# Reshaping a minibinder against the 5'-nucleotidase SurE

The binder covers a largely helical patch of bacterial SurE, where a tyrosine lies among leucines, an isoleucine, lysines and small polar residues. The binder, an 87-residue miniprotein, meets this surface with its second and third helices.

Target sequence: MKILVSNDDGIDSLGIQVLVETLKTIADVTVVAPLKEQSAMGHAITMKTPLRVIKYYKNGEFFGYAVDGTPADCVKMGIRNIMETPPNIVISGINHGSNTAVNTVYSGTVSAAREAAIMDVQAIAVSVTSHTATKFEYAAKICKLLAYKLLSEPLVRGTFLNVNVPDLDEKDVKGIVFTKQGKSKWDDIYEKRQDPYGRDYYWLTGNLVVSDVEPDTDQGAINNNYVSITPHHFDSTDYKTYEVIRNWKI

Starting binder: MSTREEFKSMNSEEIKDEAIILLFELLEELKKYEEKNGDAEDNEEYRKIKAIRKKGFDYLFDDEEDEEEFITALEKVEKAIKKFSKQ

Folding the sequences together gives this model.
């Protein structure tokens, strides 16, 4: 089994280290990850500037390839250039901080998995709800089992899985739920401030308004101490609305 | 490949890792057979080996599973790999 691993937090993160160590017990792992953290970049690719690829070592041992680009750039570089043959699966993670509801749109972790799905490779994005989690091992174990599950029972082309794991001890996690993307969104504002010269500047602030209470939503499941596994597709067509508008006369 | 004694010396996580390795190997052998044989489902031996893989797959995801039954299923997977790799 050949696995390509990337992330959002950068190649030196604890989450990717635990993920790689865990996956190496069952697979040949290639790491291609951003040199620096790429938070809130969304699904971005680099087109007008060159990318640099460097070998990255941990404790004198080869670990993977660092790229001065986005998580999506890393997946594309891995599949198109670094790996001699395509991976069986791409796993992006493990992110510290959940990627649920509308936040999936902004996530580099999710975008790396989506890039793989666009390139016809089975993919998983995986996150833990803690900002500084030390409990990545359970999320990594889930990825081992899901990798084999996806290869045994492949999903429709362009599908990827978004996994959110509560930052709890494994024994305190209530189970795994297959979920829908929730509708929780930010009640955000721009907080105005002034510099020492009286010039205005703004901080984006606000709170996630959790409207998803049902355990069959990603946010609802994690709030109830379940692992959330949500199928996503890169095709953004709203097929219900398509059936409405295709009958328009204009 | 593991013997029954090797399986019994493993902890729960080691047995699951070995199961993933073996089940993926058998899956790849089944795919090679399917690529060469357009009517693979007509072959009784193919159907039996496909069922062996499926049973080992189901045991892998069952937290309440009897370890002896799991090891027995993995031994069947191992035997199936050897049989198909010779053809």
């Amino acid at each position: 089994m050949k696995i390509l691993v990337s992330n959002d937090d950068g190649i030196d993160s604890l989450g990717i280290q635990v993920l790689v160590e865990t996956l190496k017990t069952i697979a040949d792992v290639t790491v291609v990850a951003p040199l620096k953290e790429q938070s809130a970049m969304g699904h971005a690719i680099t087109m007008k500037t060159p990318l640099r690829v460097i070998k990255y070592y941990k404790n004198g041992e080869f670990f993977g390839y660092a790229v001065d680009g986005t998580p999506a750039d890393c997946v594309k570089m891995g599949i198109r250039n670094i790996m001699e043959t395509p991976p069986n699966i791409v796993i992006s993670g493990i992110n510290h901080g959940s990627n649920t509801a509308v936040n999936t749109v902004y996530s580099g972790t999710v975008s790396a998995a989506r890039e793989a799905a666009i390139m016809d490779v089975q993919a998983i994005a995986v996150s833990v709800t803690s900002h500084t989690a030390t409990k990545f091992e359970y999320a990594a174990k889930i990825c081992k089992l899901l990798a084999y599950k996806l290869l045994s029972e492949p999903l429709v082309r362009g599908t990827f899985l978004n996994v959110n794991v509560p930052d709890l001890d494994e024994k305190d996690v209530k189970g795994i739920v297959f979920t829908k993307q929730g509708k929780s969104k930010w009640d955000d504002i721009y907080e105005k401030r002034q510099d020492p010269y009286g010039r205005d500047y703004y901080w984006l602030t606000g709170n996630l308004v959790v409207s998803d209470v049902e355990p069959d939503t990603d946010q609802g499941a994690i709030n109830n101490n379940y692992v959330s596994i949500t199928p996503h597709h890169f095709d953004s067509t709203d097929y219900k609305t398509y059936e409405v508008i295709r009958n328009w006369k204009i | 490949m593991s013997t029954r004694e090797e399986f019994k010396s493993m902890n729960s996580e080691e047995i699951k890792d070995e199961a993933i390795i073996l089940l993926f190997e058998l899956l790849e052998e089944l795919k090679k057979y399917e690529e060469k044989n357009g009517d693979a489902e007509d072959n009784e031996e193919y159907r039996k080996i496909k069922a062996i893989r499926k049973k080992g797959f189901d045991y892998l995801f069952d937290d309440e599973e009897d370890e002896e039954e799991f090891i027995t299923a993995l031994e069947k997977v191992e035997k199936a790999i050897k049989k198909f790799s010779k053809q």

All structures and binding effects described here are computed, not measured. Each trial mutates the best design so far and is compared with it, and mutations are carried forward only when they improve on it.

## 1. R53H

The binder's R53, on helix 3, hydrogen-bonds to the target's Y148 and S152. What happens with a shorter histidine?

Result: The variant outperforms the starting design in silico, and R53H is kept. H53 retains only the bond to Y148, so the contacts do not explain the gain.

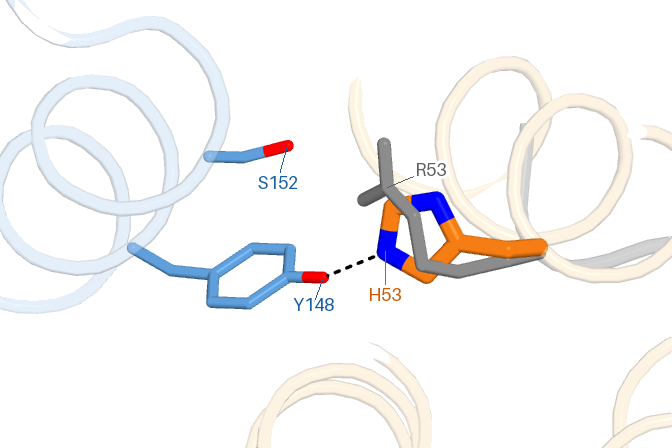
R53H beside target Y148 and S152, with the old side chain gray, the new one orange and target residues blue. These views use one predicted model apiece and draw its polar contacts as dashes; some don't hold up in repeat predictions, and the text doesn't count them.

## 2. L27R and F61W

The binder's L27, on helix 2, rests against target S152, while F61, on helix 3, lies over target L145, Y148 and K149. How do larger side chains fare?

Result: The pair scores below the best design so far. R27 adds a hydrogen bond to the backbone of target L151, but W61 loses contact with Y148, which may outweigh it.

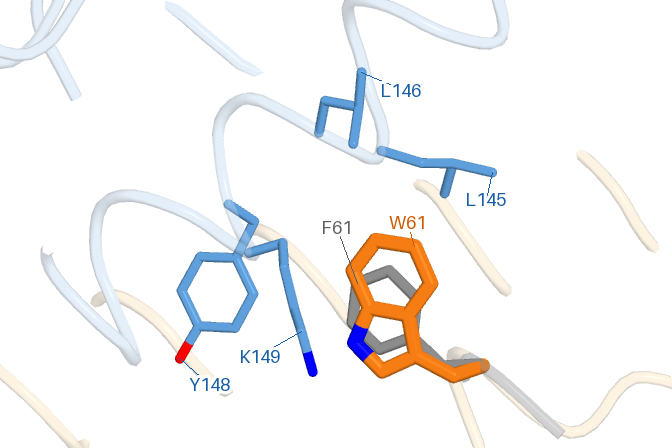
F61W with target L145, Y148 and K149.

## 3. I21Q and L23K

On binder helix 2, I21 touches target I26, and L23 meets target Y148 through packing and a backbone hydrogen bond. Can polar residues do this work?

Result: The variant underperforms badly in silico, with no reliable binding mode predicted. Losing two hydrophobic side chains is a plausible cause, though their effects cannot be separated.

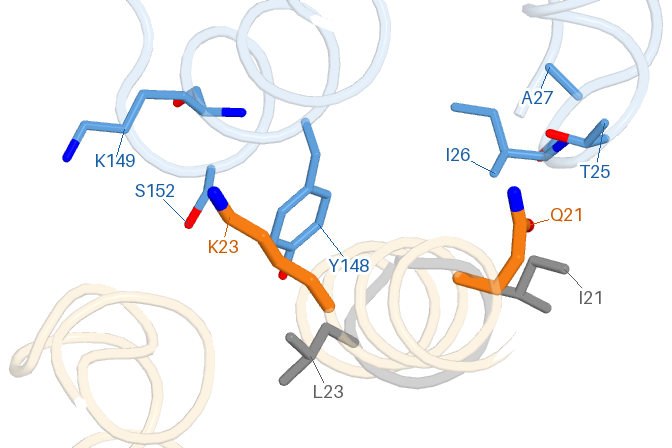
I21Q and L23K, laid onto the earlier pose, near target I26 and Y148.

## 4. I49A, F57E and F61Y

On binder helix 3, I49 has no lasting target contact, F57 lies against target Y148, K149, S152 and E153, and F61 covers L145, Y148 and K149. What does a more polar helix do?

Result: It scores above the best design so far, and all three mutations are kept. E57 hydrogen-bonds to Y148 and S152. Y61 keeps the ring's packing and bonds to the backbone of L145 and K149, while A49 stays off the target. This edge may suit polar partners, but no single mutation can be credited.

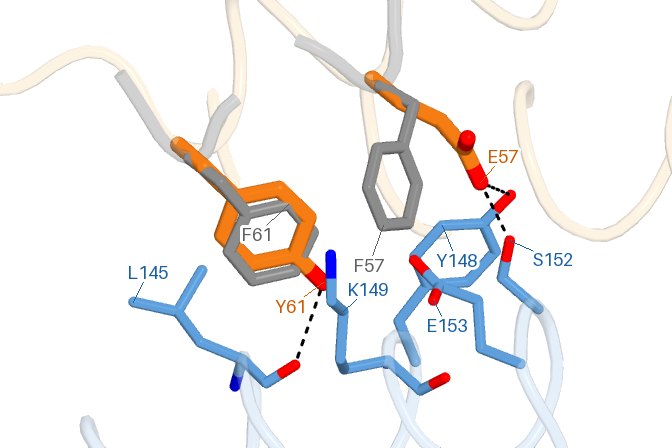
F57E and F61Y with target L145, Y148, K149, S152 and E153.

## 5. L23V, F24Y and K31P

Along binder helix 2, L23 contacts target Y148, F24 nestles among target M1, Y148 and L151, and K31 grazes L151. What follows from changing all three?

Result: The combination underperforms in silico. Y24 keeps the same neighbours, but V23 loses the backbone bond, P31 leaves the target, and the binder's I20, E57 and Y61 each lose contact with part of the site. Proline and valine both suit helices poorly and may unsettle this one.

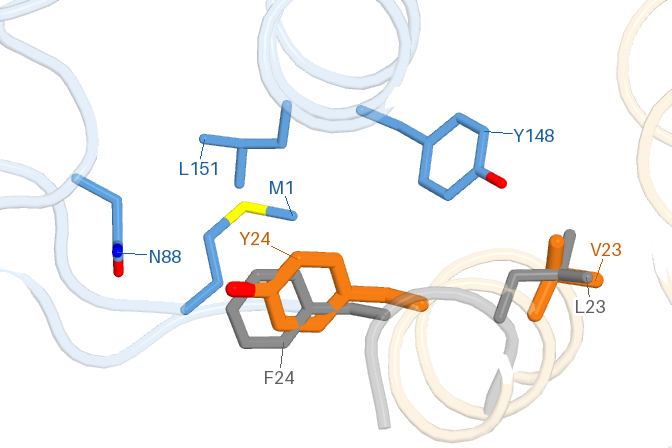
L23V and F24Y with target M1, Y148 and L151.

## 6. I20R and L23P

The binder's I20 sits between target I26, K144 and Y148, and L23 also leans on Y148. How are arginine and proline received?

Result: The design scores far below the best so far, and the prediction finds no dependable placement. Arginine would bring positive charge beside K144, and proline could kink helix 2; either might be responsible.

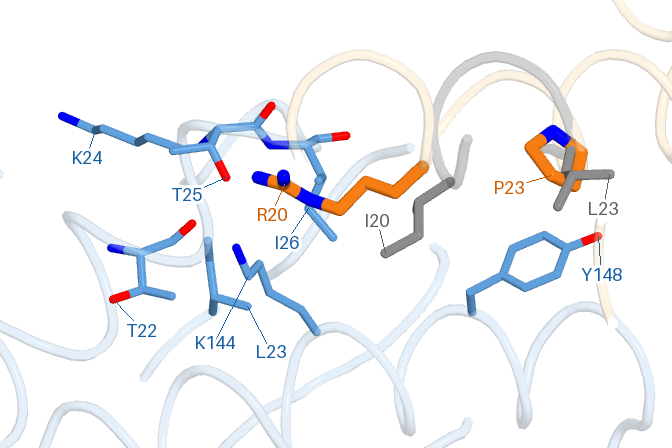
I20R and L23P, laid onto the earlier pose, near target I26, K144 and Y148.

## 7. L27A

The binder's L27 only brushes target Y148, L151 and S152. What does trimming it do?

Result: L27A underperforms in silico. Alanine no longer reaches the target, binder L23 loses its bond to Y148, and binder Y61 lets go of L145. The leucine probably braces the surrounding interface.

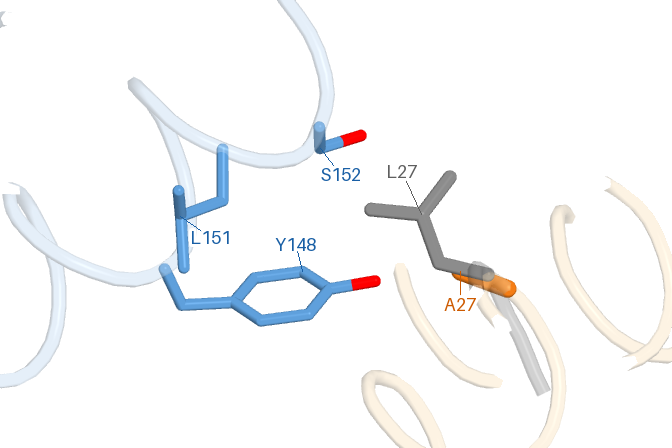
L27A near target Y148, L151 and S152.

## 8. F24I, L27F and H53N

The binder's F24 contacts target M1, Y148 and L151, L27 skims the surface nearby, and H53 bonds to Y148. What if the rings are redistributed?

Result: The variant falls far below the best design so far. I24 and N53 keep their partners, and F27 lies against L151 and S152. However, binder D17 loses target T25 and I26, binder I20 loses Y148, and binder E57 nears the like-charged target E153. The binder appears to shift on the surface.

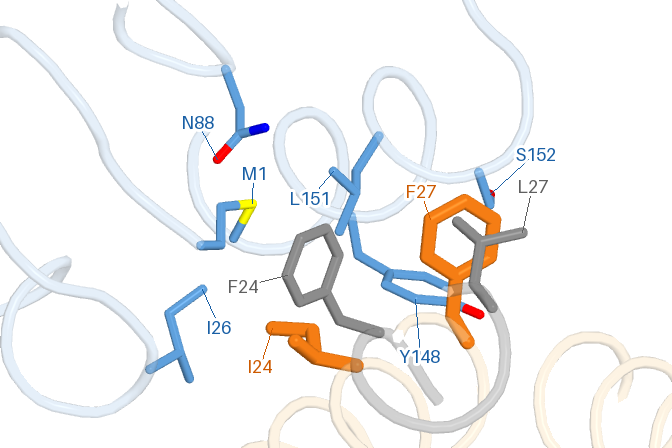
F24I and L27F with target M1, Y148, L151 and S152.

## 9. S9A

The binder's S9, on helix 1, has no regular contact with the target. Does alanine change anything?

Result: The two designs score about level, so S9 stays. A9 is also clear of the target, which likely explains the indifference.

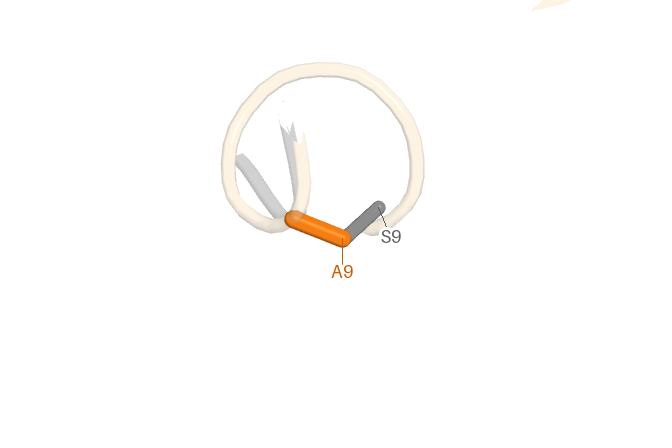
S9A, with no target residue close enough to be drawn.

## 10. E13D, I21L and L23E

On binder helix 2, E13 forms a salt bridge with target K141, I21 touches target I26, and L23 meets Y148. How do two similar replacements and a new charge combine?

Result: Together they underperform in silico. All three positions keep their contacts, but binder E57 loses its bond to Y148 and approaches target E153. The cost may be this indirect disturbance.

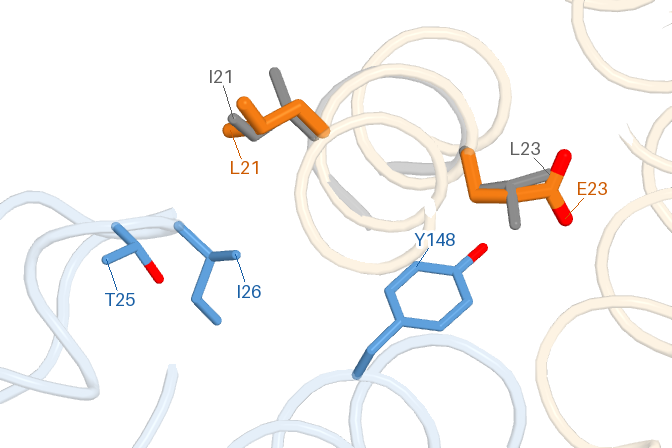
I21L and L23E with target T25, I26 and Y148.

## 11. I20F, I21V and Y61F

The binder's I20 contacts target I26, K144 and Y148, I21 touches I26, and Y61 spans L145, Y148 and K149 with backbone hydrogen bonds. What comes of three hydrophobic replacements?

Result: They score far below the best design so far. F20 additionally reaches L145, but V21 hardly meets the target, F61 loses the hydrogen bonds and K149, and binder L60 comes off L145 and Y148. The bulky F20 may push helix 3 away.

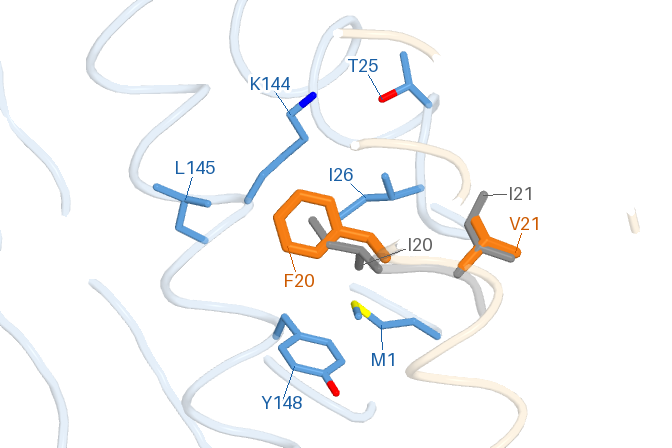
I20F and I21V with target I26, K144, L145 and Y148.

## 12. F24Y and K31R

The binder's F24 lies among target M1, Y148 and L151, while K31 just reaches L151. What do an added hydroxyl and a guanidinium group bring?

Result: This pair outperforms the best design so far in silico, and both mutations are kept. Y24 preserves the packing and R31 hydrogen-bonds to the backbone of L151 and S152, although binder L23 loses its bond to Y148. Arginine is well suited to carbonyls exposed at a helix end, a likely source of the gain, but it is not tested alone.

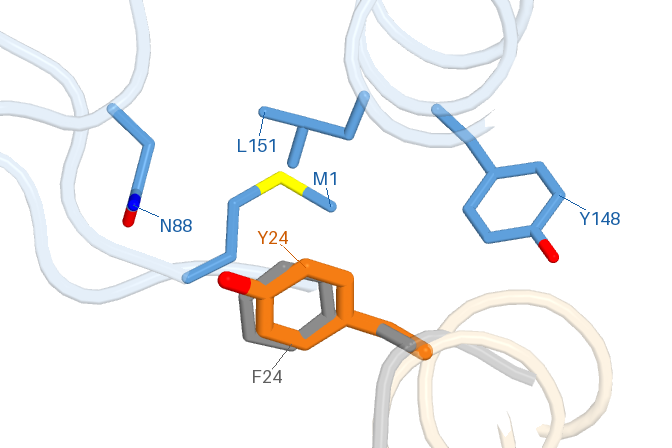
F24Y with target M1, N88, Y148 and L151.

## 13. D17G, Y24F and Y61V

The binder's D17, on helix 2, bonds to target T25, touches I26 and forms a salt bridge with K144. Binder Y24 and Y61 both flank target Y148. How does the design respond to smaller residues?

Result: It underperforms by a wide margin in silico, and no trustworthy complex emerges. Glycine removes the charge pair and loosens the helix, while valine removes a ring; both could contribute.

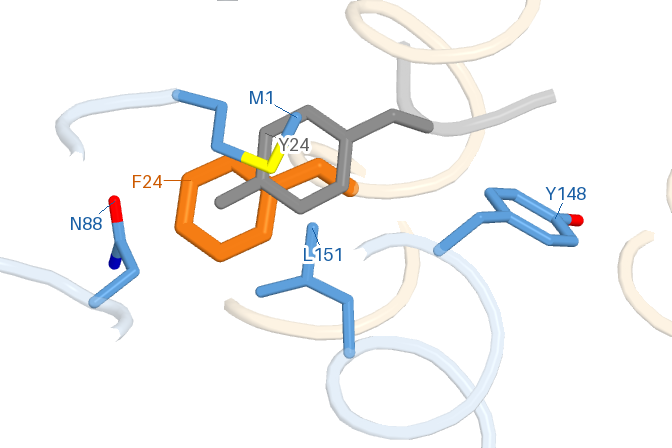
Y24F with target M1, N88, Y148 and L151.

## 14. I21W, Y24M and R31Q

The binder's I21 touches target I26, Y24 contacts M1, Y148 and L151, and R31 holds the backbone of L151 and S152. Can other shapes fill these places?

Result: The variant scores far below the best design so far, and its position on the target is uncertain. Tryptophan may crowd I26, methionine lacks a flat ring, and glutamine has less reach than arginine.

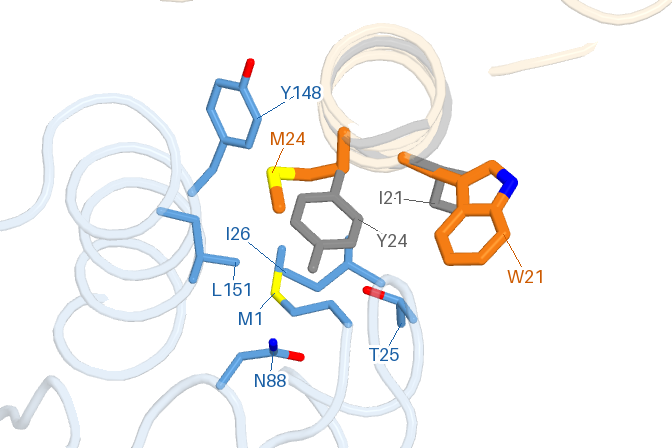
I21W and Y24M, laid onto the earlier pose, near target M1, I26, Y148 and L151.

## 15. D17Q

The binder's D17 links target T25, I26 and K144. What does a longer, neutral amide do here?

Result: This single mutation underperforms heavily in silico. Q17 trades the K144 salt bridge for a hydrogen bond and merely touches T25, while binder R31 loses its bond to S152. A short, charged side chain seems to anchor this part of the helix.

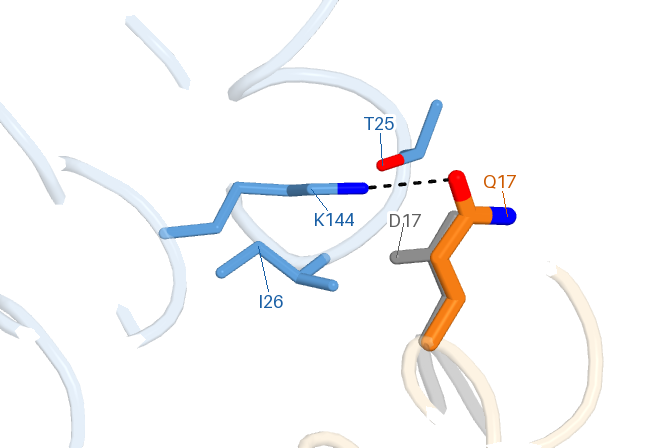
D17Q with target T25, I26 and K144.

## 16. Y61F

The binder's Y61 covers target L145, Y148 and K149 and bonds to the backbone of L145 and K149. How much does its hydroxyl matter?

Result: Y61F scores about the same as the best design so far, and Y61 stays. F61 loses the hydrogen bonds but keeps all the packing, so the ring appears to do the work. This hints that the other mutations drive the outcomes of trials 4 and 11.

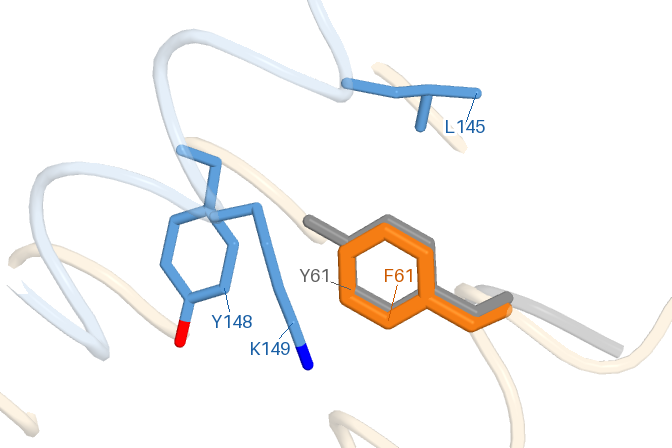
Y61F with target L145, Y148 and K149.

## 17. L23K, Y24I and E57D

The binder's L23 and Y24 both press on target Y148, and E57 hydrogen-bonds to Y148 and S152. What happens when all three change?

Result: The design lands far below the best so far. K23 bonds to Y148 and I24 keeps its neighbours, but D57 loses both bonds and sits near target E153. Binder Y61 loses its backbone bonds, and binder D63 nears target E170. Aspartate may be too short, leaving repulsion without compensation.

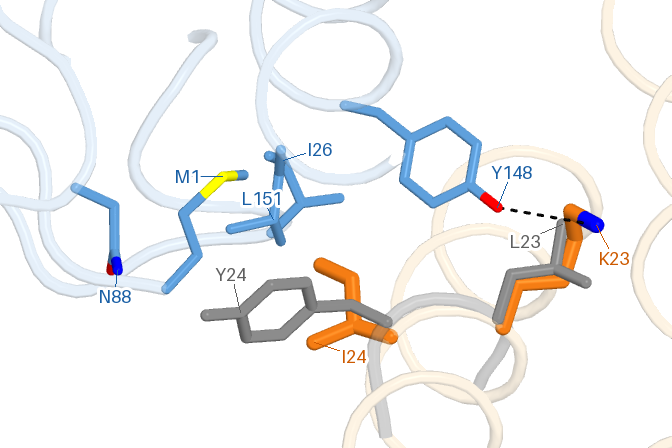
L23K and Y24I with target M1, Y148 and L151.

## 18. L23D and R31S

The binder's L23 rests on target Y148, and R31 bonds to the backbone of target L151 and S152. How do two short polar residues fare?

Result: They underperform severely in silico, with no convincing docked arrangement. Serine probably cannot span arginine's distance, and aspartate offers little nonpolar surface to the tyrosine.

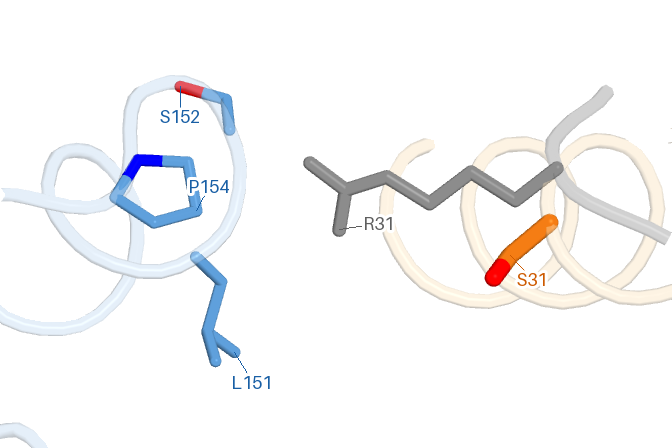
R31S near target L151, S152 and P154.

## The best design

The best design overall comes from trial 12 and carries F24Y, K31R, I49A, R53H, F57E and F61Y. It scores far above the starting design, with a confidently predicted interface.

Final binder: MSTREEFKSMNSEEIKDEAIILLYELLEELRKYEEKNGDAEDNEEYRKAKAIHKKGEDYLYDDEEDEEEFITALEKVEKAIKKFSKQ

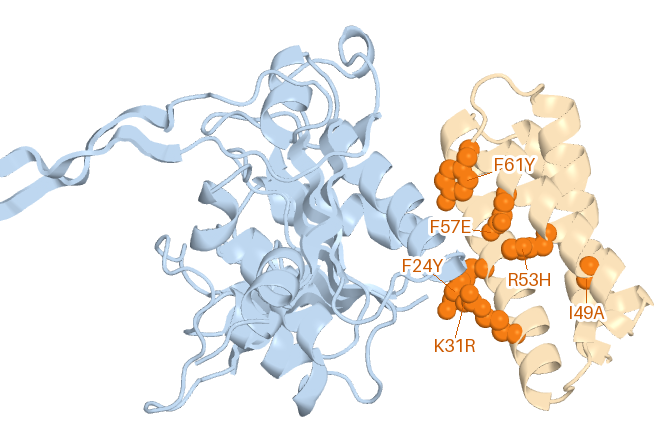
The final complex, with the target pale blue, the binder pale orange and side chains that differ from the start as orange spheres.

## What this target wants

The predictions favor a binder that surrounds the target's Y148: aliphatic side chains at binder positions 20, 23 and 60, rings at 24 and 61, and hydrogen-bonding partners in H53 and E57. Phenylalanine and tyrosine serve about equally at 61. Binder I21 covers target I26, and L27 contributes more than its light contact suggests.

Around this core, they favor aspartate at binder position 17, facing target T25 and K144, with binder E13 paired to K141 and R31 reaching the backbone of L151 and S152.

They disfavor neutralizing D17 or trimming L27, each costly alone. With less certainty, because these changes come in combinations, they also argue against prolines in helix 2, replacing I20, I21 or L23, removing the ring at 24, and leaving an unpaired acid near the target's E153.